Interviewer: The target is the sulfur carrier protein ThiS from Betaproteobacteria: MDISLNGQRVDVDAATLQDLLQQRGYEPGAAIACAINQQFVPRAQWAQRTLNDGDRIDVVSPITGG

The starting antibody Fv is: VH: QVQLVQSGAEVKKPGASVKVSCKASGYTDGIYLYNWVRQAPRQGLEWMGMIVPVWNHTRYAQKFKDRVTMTRDTSTSTVYMELSSLRSEDTAVYYCAREEDKLDDELRDYWGQGTLVTVSS VL: DIVMTQTPLSLSVTPGQPASISCRSSESSLESDDYFFPYWYLHKPGQPPQLLIYLDSKRASGVPDRFSGSGSGTDFTLKISRVEAEDVGVYYCMQYGMVSHTFGGGTKVEIK

Folding the sequences together gives this model.
């Protein structure tokens, strides 16, 4: 399926947000935040949030300092 | 152990604004989602909106969209809810709640003690 | 917004007996553009609300196994297999959606 990941179009074979993040090298406990179509996705929902063709996915690392 | 401590009760006149604070004590070095929920006398719970402080991301219920602002101060681990153009119908207890964003088998949320806001003429 | 219609309005239960609370959403969780999950909360007298069930059927930390959640499409149920005195309060379902969250009207549970 075709999605946007941090502004770049990619063709992925992932069923859920958790699957995608693991394929991209993120550990389940990684210090990141995720949104799909500009809606925050809580970590507890990552395994159940299915990906749809055309989803815009943003992955952000929180910054504690400047 | 995380605690959410809210600011004290307030009495306001119609047309004024109120800003309720919610300070987290304990460990705060994570990604957290805060919800603001109110309960008017003899009524049910009503969701007002949410903020993710680390991302400064907010969402507001349509009913409150034009009157509510949610902000944060990361240096003090505090989130705020400000409601403007107050009406008598806004008399309620206002709660903040923080949802854990951990990979954990058992999710837990934390709720503040509530802040009574009374709007009277 | 998705409306959550909760029934019954109140229950009066003999200790040790089961209780069942229903919640119906105005849109299907499987067919809605506002993809959502049902959550359940308990508001005990004199305390803030507390999370009981998230993601339809998962118990929050510290919630006894006598509480269970289930549902499909538009119909969701919270069951208490054996009501105890400490279970008194008002129970709320909530749709945890992408855009917004909506509580049901609440079900008051009392002990006979």
């Amino acid at each position: 399926m075709d999605i946007s990941l941090n502004g770049q179009r990619v063709d992925v074979d992932a069923a859920t947000l958790q699957d995608l993040l693991q394929q991209r090298g993120y550990e389940p406990g990684a210090a990141i935040a995720c949104a799909i179509n500009q809606q925050f996705v809580p970590r507890a929902q990552w395994a159940q949030r299915t990906l749809n063709d055309g989803d815009r996915i943003d992955v952000v690392s929180p910054i504690t300092g400047g | 152990q995380v605690q959410l401590v809210q600011s004290g009760a307030e009495v306001k006149k119609p047309g004024a604004s109120v800003k309720v604070s919610c300070k987290a004590s304990g460990y705060t070095d994570g990604i957290y989602l805060y919800n603001w929920v109110r309960q008017a006398p003899r009524q049910g719970l009503e969701w007002m909106g949410m903020i993710v402080p680390v991302w400064n991301h907010t969402r507001y219920a349509q009913k409150f969209k034009d009157r509510v602002t949610m902000t944060r101060d990361t240096s003090t681990s505090t989130v705020y809810m400000e409601l403007s153009s107050l009406r008598s119908e806004d008399t309620a207890v206002y709660y903040c709640a923080r949802e854990e964003d951990k990979l954990d088998d058992e999710l837990r949320d934390y709720w503040g003690q509530g802040t009574l806001v009374t709007v009277s003429s | 917004d998705i409306v959550m219609t909760q029934t019954p309005l109140s229950l009066s239960v003999t200790p040790g007996q089961p209780a069942s609370i229903s919640c119906r959403s105005s849109e299907s969780s499987l067919e809605s553009d506002d993809y959502f999950f049902p959550y359940w909360y308990l508001h005990k007298p004199g305390q803030p609300p507390q999370l009981l069930i998230y993601l339809d059927s998962k118990r929050a930390s510290g919630v006894p196994d006598r509480f269970s959640g289930s549902g499909s499409g538009t119909d969701f149920t919270l069951k208490i297999s054996r009501v105890e005195a400490e279970d008194v309060g008002v129970y709320y379902c909530m749709q945890y959606g992408m855009v917004s969250h909506t509580f049901g009207g609440g079900t008051k549970v009392e002990i006979k």

Designer: All structures and outcomes here are computed predictions, plausible but unverified by measurement.

Interviewer: Numbering each chain sequentially, the first round makes H:I31L, H:H57F and L:Y35N. Heavy-chain H:I31 touches target I32, A33, F40 and P62, H:H57 grazes target Q38 and F40, and light-chain L:Y35 contacts target Q48 and R49. Better binder, worse or equivalent?

Designer: Worse, as predicted. No reliable pose emerges to explain why, and the start remains the parent sequence.

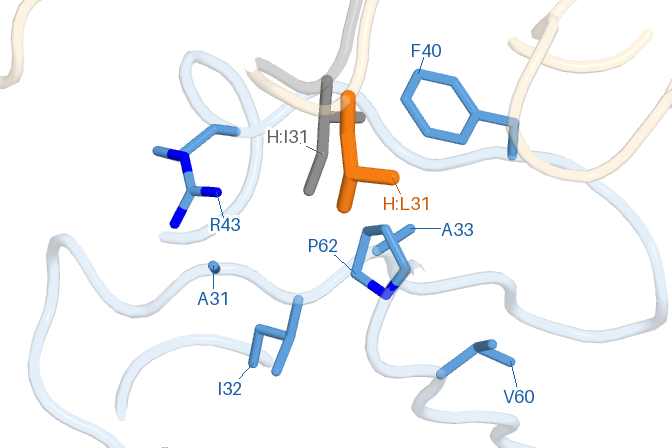
H:I31L overlaid on the earlier pose near target I32, A33, F40 and P62, with the old side chain gray, the new orange and the target blue. Only one of the repeated predictions is pictured each time, with dashes for its possible hydrogen bonds; the text follows the consensus of the predictions, so the two can differ.

Interviewer: Take H:D29F, H:I31V and L:Y54V. Only H:I31 has steady contacts, around target A33. Which binds more tightly, variant or parent?

Designer: The variant, by a large predicted margin, so it becomes the parent sequence. The pose shifts: H:V31 meets target A31, I32, A33 and P62, and its backbone hydrogen-bonds to target R43, which H:Y32 and H:E99 now engage too. The smaller valine may let the loop settle differently, but no change is isolated.

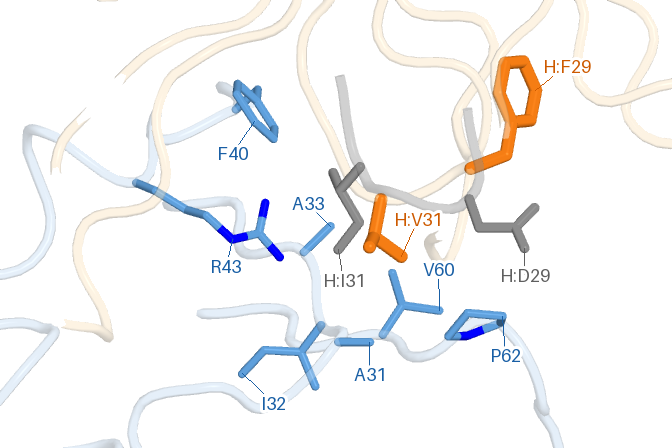
H:I31V and H:D29F with target A31, I32, A33, R43 and P62.

Interviewer: Does H:V31A, trimming that valine, favor or disfavor binding?

Designer: It disfavors predicted binding. Alanine keeps target A31, I32 and P62 but loses A33 and the R43 hydrogen bond. It probably underfills this nonpolar patch.

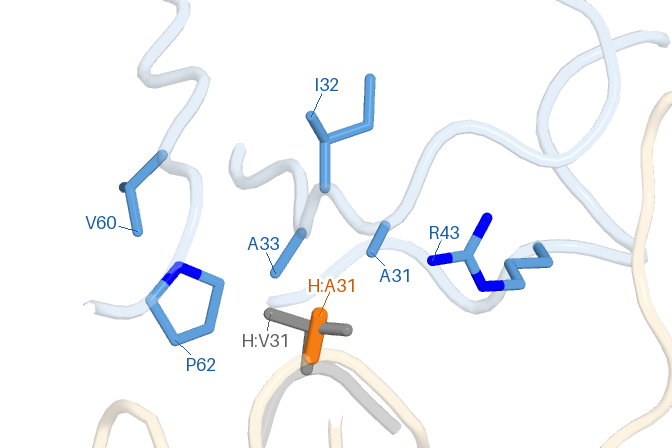
H:V31A with target A31, I32, A33 and R43.

Interviewer: H:Y32 rests against target R43, and H:L33 against target F40 and P42. Are H:Y32F and H:L33M bad news?

Designer: No, good news: predicted binding rises, and both carry forward. They keep the same partners, while L:F37 gains target A44. Flexible methionine may fit better, and the tyrosine hydroxyl seems dispensable, but either change could be responsible.

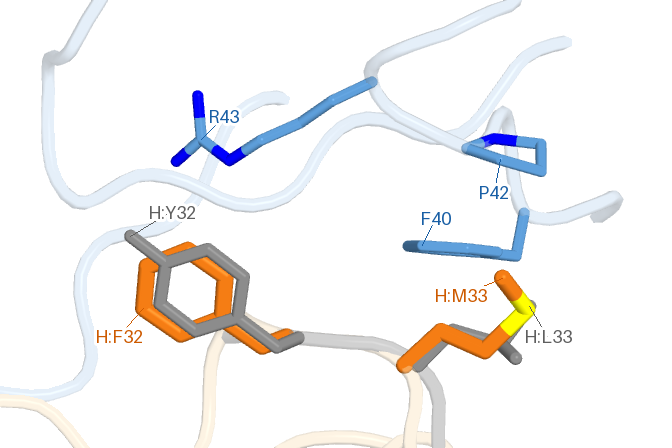
H:L33M and H:Y32F with target F40, P42 and R43.

Interviewer: H:W55 covers target A33, C34, A35, F40 and V60. Is H:W55I better, worse or equivalent?

Designer: A far worse binder in the prediction. Isoleucine reaches only target V60. The broad tryptophan ring apparently spans these hydrophobic strands as a short, branched side chain cannot.

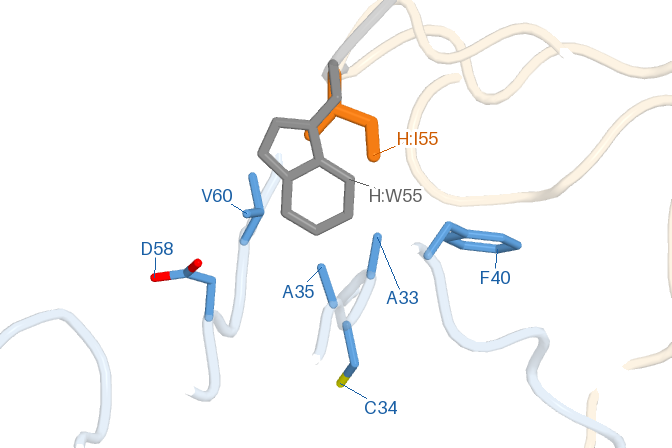
H:W55I with target A33, C34, A35, F40 and V60.

Interviewer: Consider H:E99Y, L:G97H and L:V99Y. H:E99 hydrogen-bonds to the target's R43 backbone, L:G97 skims target P42 and Q45, and L:V99 brushes target Q39. Does variant or parent hold tighter?

Designer: The parent sequence is predicted to, by far. None of the new residues makes steady contact, and H:F32 loses target R43. Removing an acidic hydrogen-bond acceptor beside arginine is a plausible cost, though the bulkier light-chain residues may contribute.

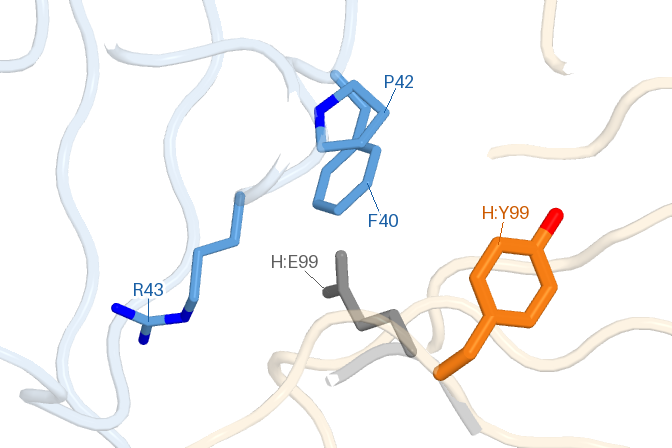
H:E99Y with target F40, P42 and R43.

Interviewer: L:M98 lies against target Q45 and R49. Does L:M98L help or hinder?

Designer: It hinders modelled binding. Leucine only skims the surface, and L:F37 loses target A44 and Q45. Methionine's longer, unbranched chain probably reaches where leucine cannot.

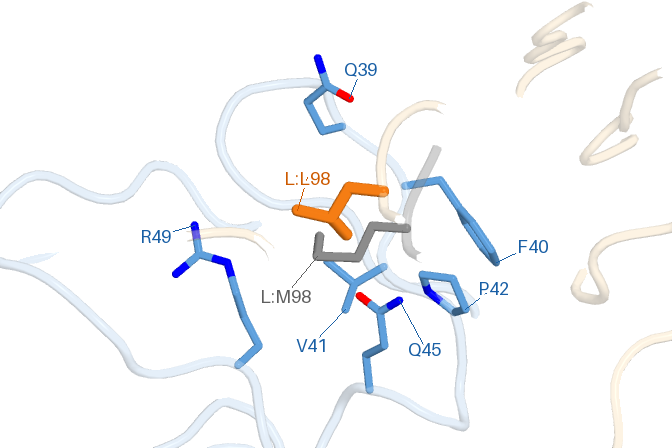
L:M98L with target P42, Q45 and R49.

Interviewer: H:G30 has no steady partner, H:V31 sits on target A31 through A33 and P62, and L:V99 grazes target Q39. Do H:G30L, H:V31Y and L:V99Y spell trouble?

Designer: Yes, predicted binding suffers. H:Y31 adds target V60, S61 and R43, while the other two gain nothing, and L:Y35 and L:F37 lose packing on the target's helix. A bulky ring may gain locally while unsettling the rest, though its effect is not isolated.

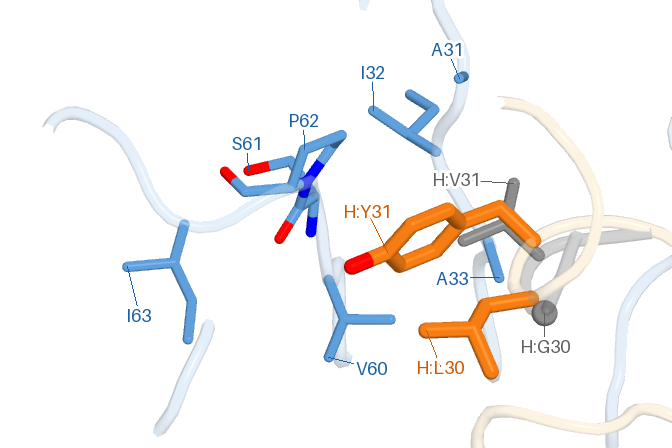
H:V31Y and H:G30L with target A31, A33, V60, S61 and P62.

Interviewer: Evaluate H:V31I with H:W55I, where both old residues touch the patch around target A33. Better, worse or equivalent?

Designer: Computed binding is far worse, with no dependable pose. H:W55I is very damaging alone, so this says little about H:V31I.

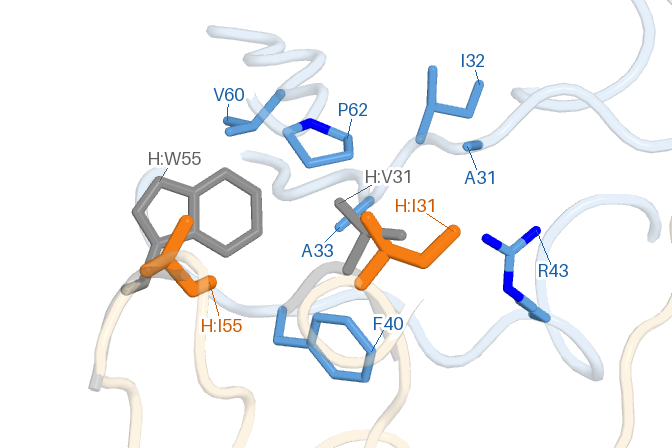
H:V31I and H:W55I with target A33, F40, V60 and P62.

Interviewer: Now H:V31G and L:Y35R. The valine occupies that same patch, while L:Y35 touches target Q48 and hydrogen-bonds through its backbone to target Q45. Which sequence binds more tightly?

Designer: The parent, by a wide computed margin. Glycine makes only a backbone hydrogen bond to target R43. L:R35 keeps its backbone bond but sits near target R49. Lost packing and repulsion between positive charges could both contribute.

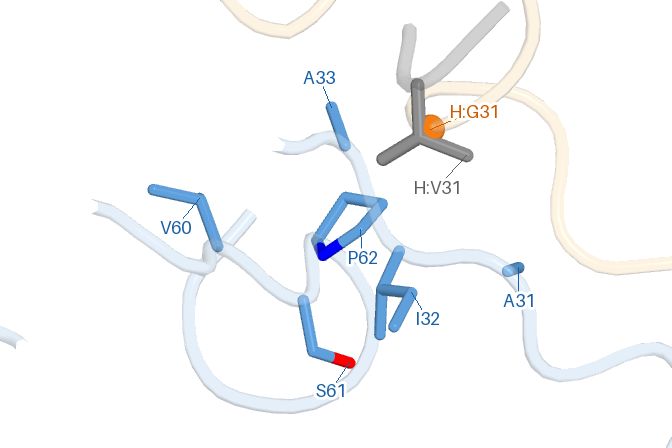
H:V31G with target A31, I32, A33 and P62.

Interviewer: H:L103 touches target A44, L:Y35 target Q45 and Q48, and L:M98 target Q45 and R49. Do H:L103I, L:Y35P and L:M98E favor binding?

Designer: They are predicted to disfavor it. L:E98 forms a salt bridge with target R49, but H:I103 makes only glancing contact and L:P35 nothing steady. The new charge pair apparently cannot repay the losses.

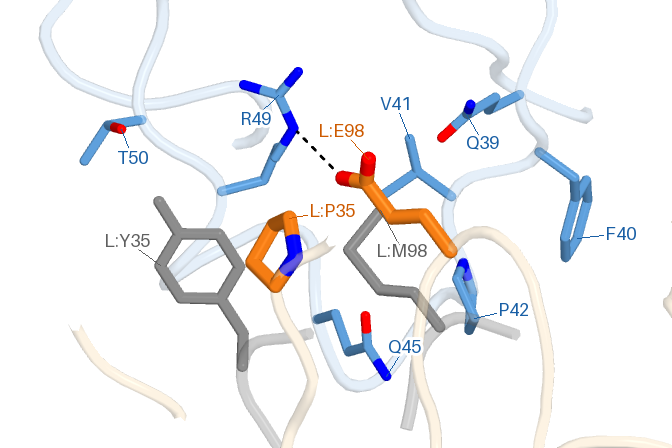
L:M98E and L:Y35P with target P42, Q45 and R49.

Interviewer: Are L:Y35T and L:F37S bad news? The tyrosine meets target Q45 and Q48, the phenylalanine target A44 and Q45.

Designer: Yes, expected binding drops. Neither small polar residue holds a contact, and L:Y96 and L:M98 lose their hold on target Q45. The rings may help seat the light chain against the helix.

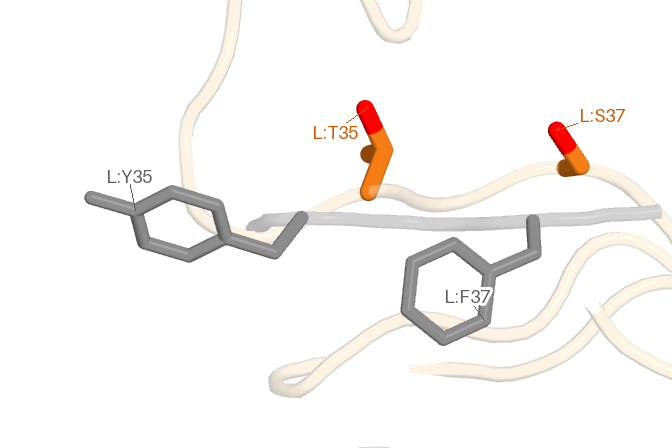
L:Y35T and L:F37S, with the old binder overlaid on the new pose and no target residue near enough to draw.

Interviewer: L:Y39 only brushes target A44. Is L:Y39R better, worse or equivalent?

Designer: A better predicted binder, and the new parent sequence. Arginine also just brushes target A44, while H:V31 loses target P62, L:Y35 target Q48, and L:F37 target A44. The contacts do not explain the gain.

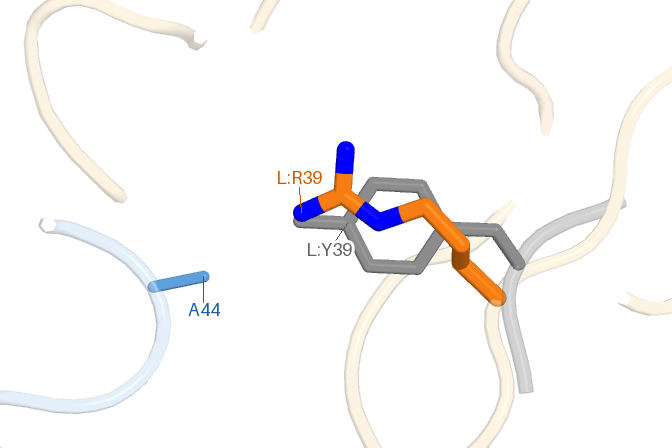
L:Y39R with target A44.

Interviewer: H:V31 now rests on target A31, I32 and A33. Which binds tighter, H:V31G alone or the parent sequence?

Designer: The prediction strongly prefers the parent. Glycine scarcely touches the patch. Together with the alanine result, this suggests the site needs nonpolar bulk, and glycine may also loosen the loop.

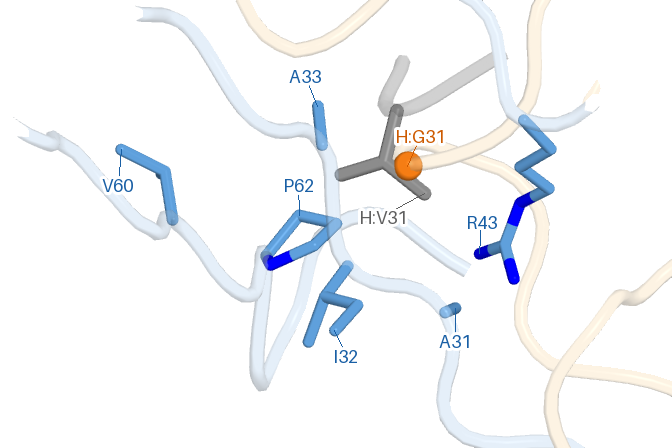
H:V31G with target A31, I32, A33 and R43.

Interviewer: H:E100 grazes target R43 and A44, and L:Y35 target Q45. Do H:E100D and L:Y35Q help or hinder?

Designer: They hinder predicted binding. Both positions remain marginal, and H:K102 loses target G29. The contacts offer no clear cause.

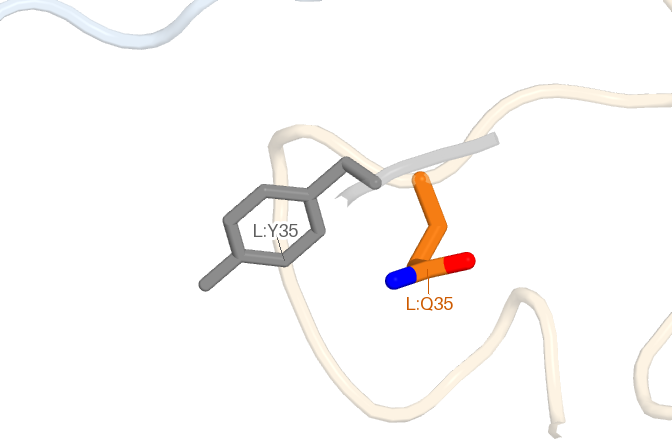
L:Y35Q, with no target residue near enough to draw.

Interviewer: H:V52 touches target F40, and L:V99 grazes target Q39. L:Y96 lies against target A44, its backbone hydrogen-bonded to target Q45. Are H:V52S, L:Y96I and L:V99Y bad news?

Designer: Yes, modelled binding falls sharply. H:S52 and L:Y99 keep the old contacts, but L:I96 hardly reaches its partners, H:L103 loses target A44 and L:M98 loses target P42. Removing the L:Y96 ring is a plausible cause, although L:V99Y appears only in losing rounds too.

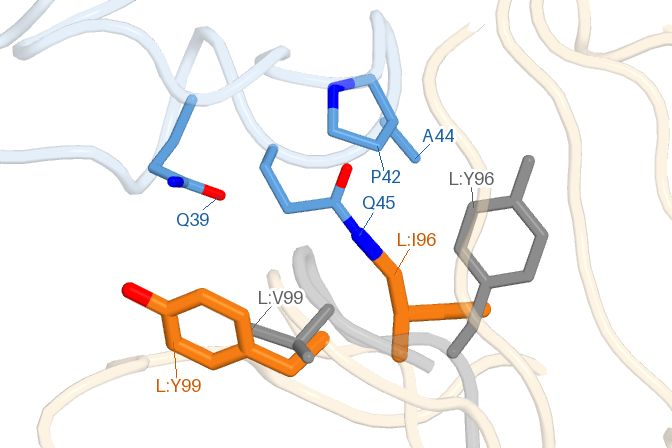
L:Y96I and L:V99Y with target Q39, P42, A44 and Q45.

Interviewer: Which design ranks best overall?

Designer: The one carrying H:D29F, H:I31V, H:Y32F, H:L33M, L:Y39R and L:Y54V. It has a confidently modelled interface and is predicted to bind far better than the start: VH: QVQLVQSGAEVKKPGASVKVSCKASGYTFGVFMYNWVRQAPRQGLEWMGMIVPVWNHTRYAQKFKDRVTMTRDTSTSTVYMELSSLRSEDTAVYYCAREEDKLDDELRDYWGQGTLVTVSS VL: DIVMTQTPLSLSVTPGQPASISCRSSESSLESDDYFFPRWYLHKPGQPPQLLIVLDSKRASGVPDRFSGSGSGTDFTLKISRVEAEDVGVYYCMQYGMVSHTFGGGTKVEIK

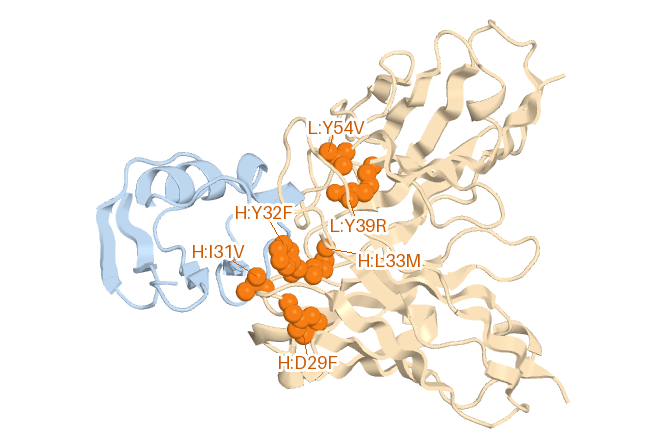
The final complex, with the target pale blue, the binder pale orange and side chains differing from the start as orange spheres.

Interviewer: What does this target want from a binder?

Designer: The predictions favor well-fitted hydrophobic side chains. Single changes support three: the broad ring of H:W55 across target A33 through A35, F40 and V60; compact H:V31 on target A31 through A33; and long, flexible L:M98 along target P42, Q45 and R49.

Grouped changes give weaker support to acidic H:E99 and aromatic H:F32 at target R43, H:M33 on target F40 and P42, and the rings of L:Y96 and L:F37 against the helix at target A44 and Q48. Arginine is preferred over tyrosine at L:39, for unclear reasons.

The predictions argue against shrinking H:V31 or H:W55, putting leucine at L:98 and, more tentatively, stripping the rings that face the helix. An added hydrogen bond or salt bridge need not pay when packing is lost elsewhere.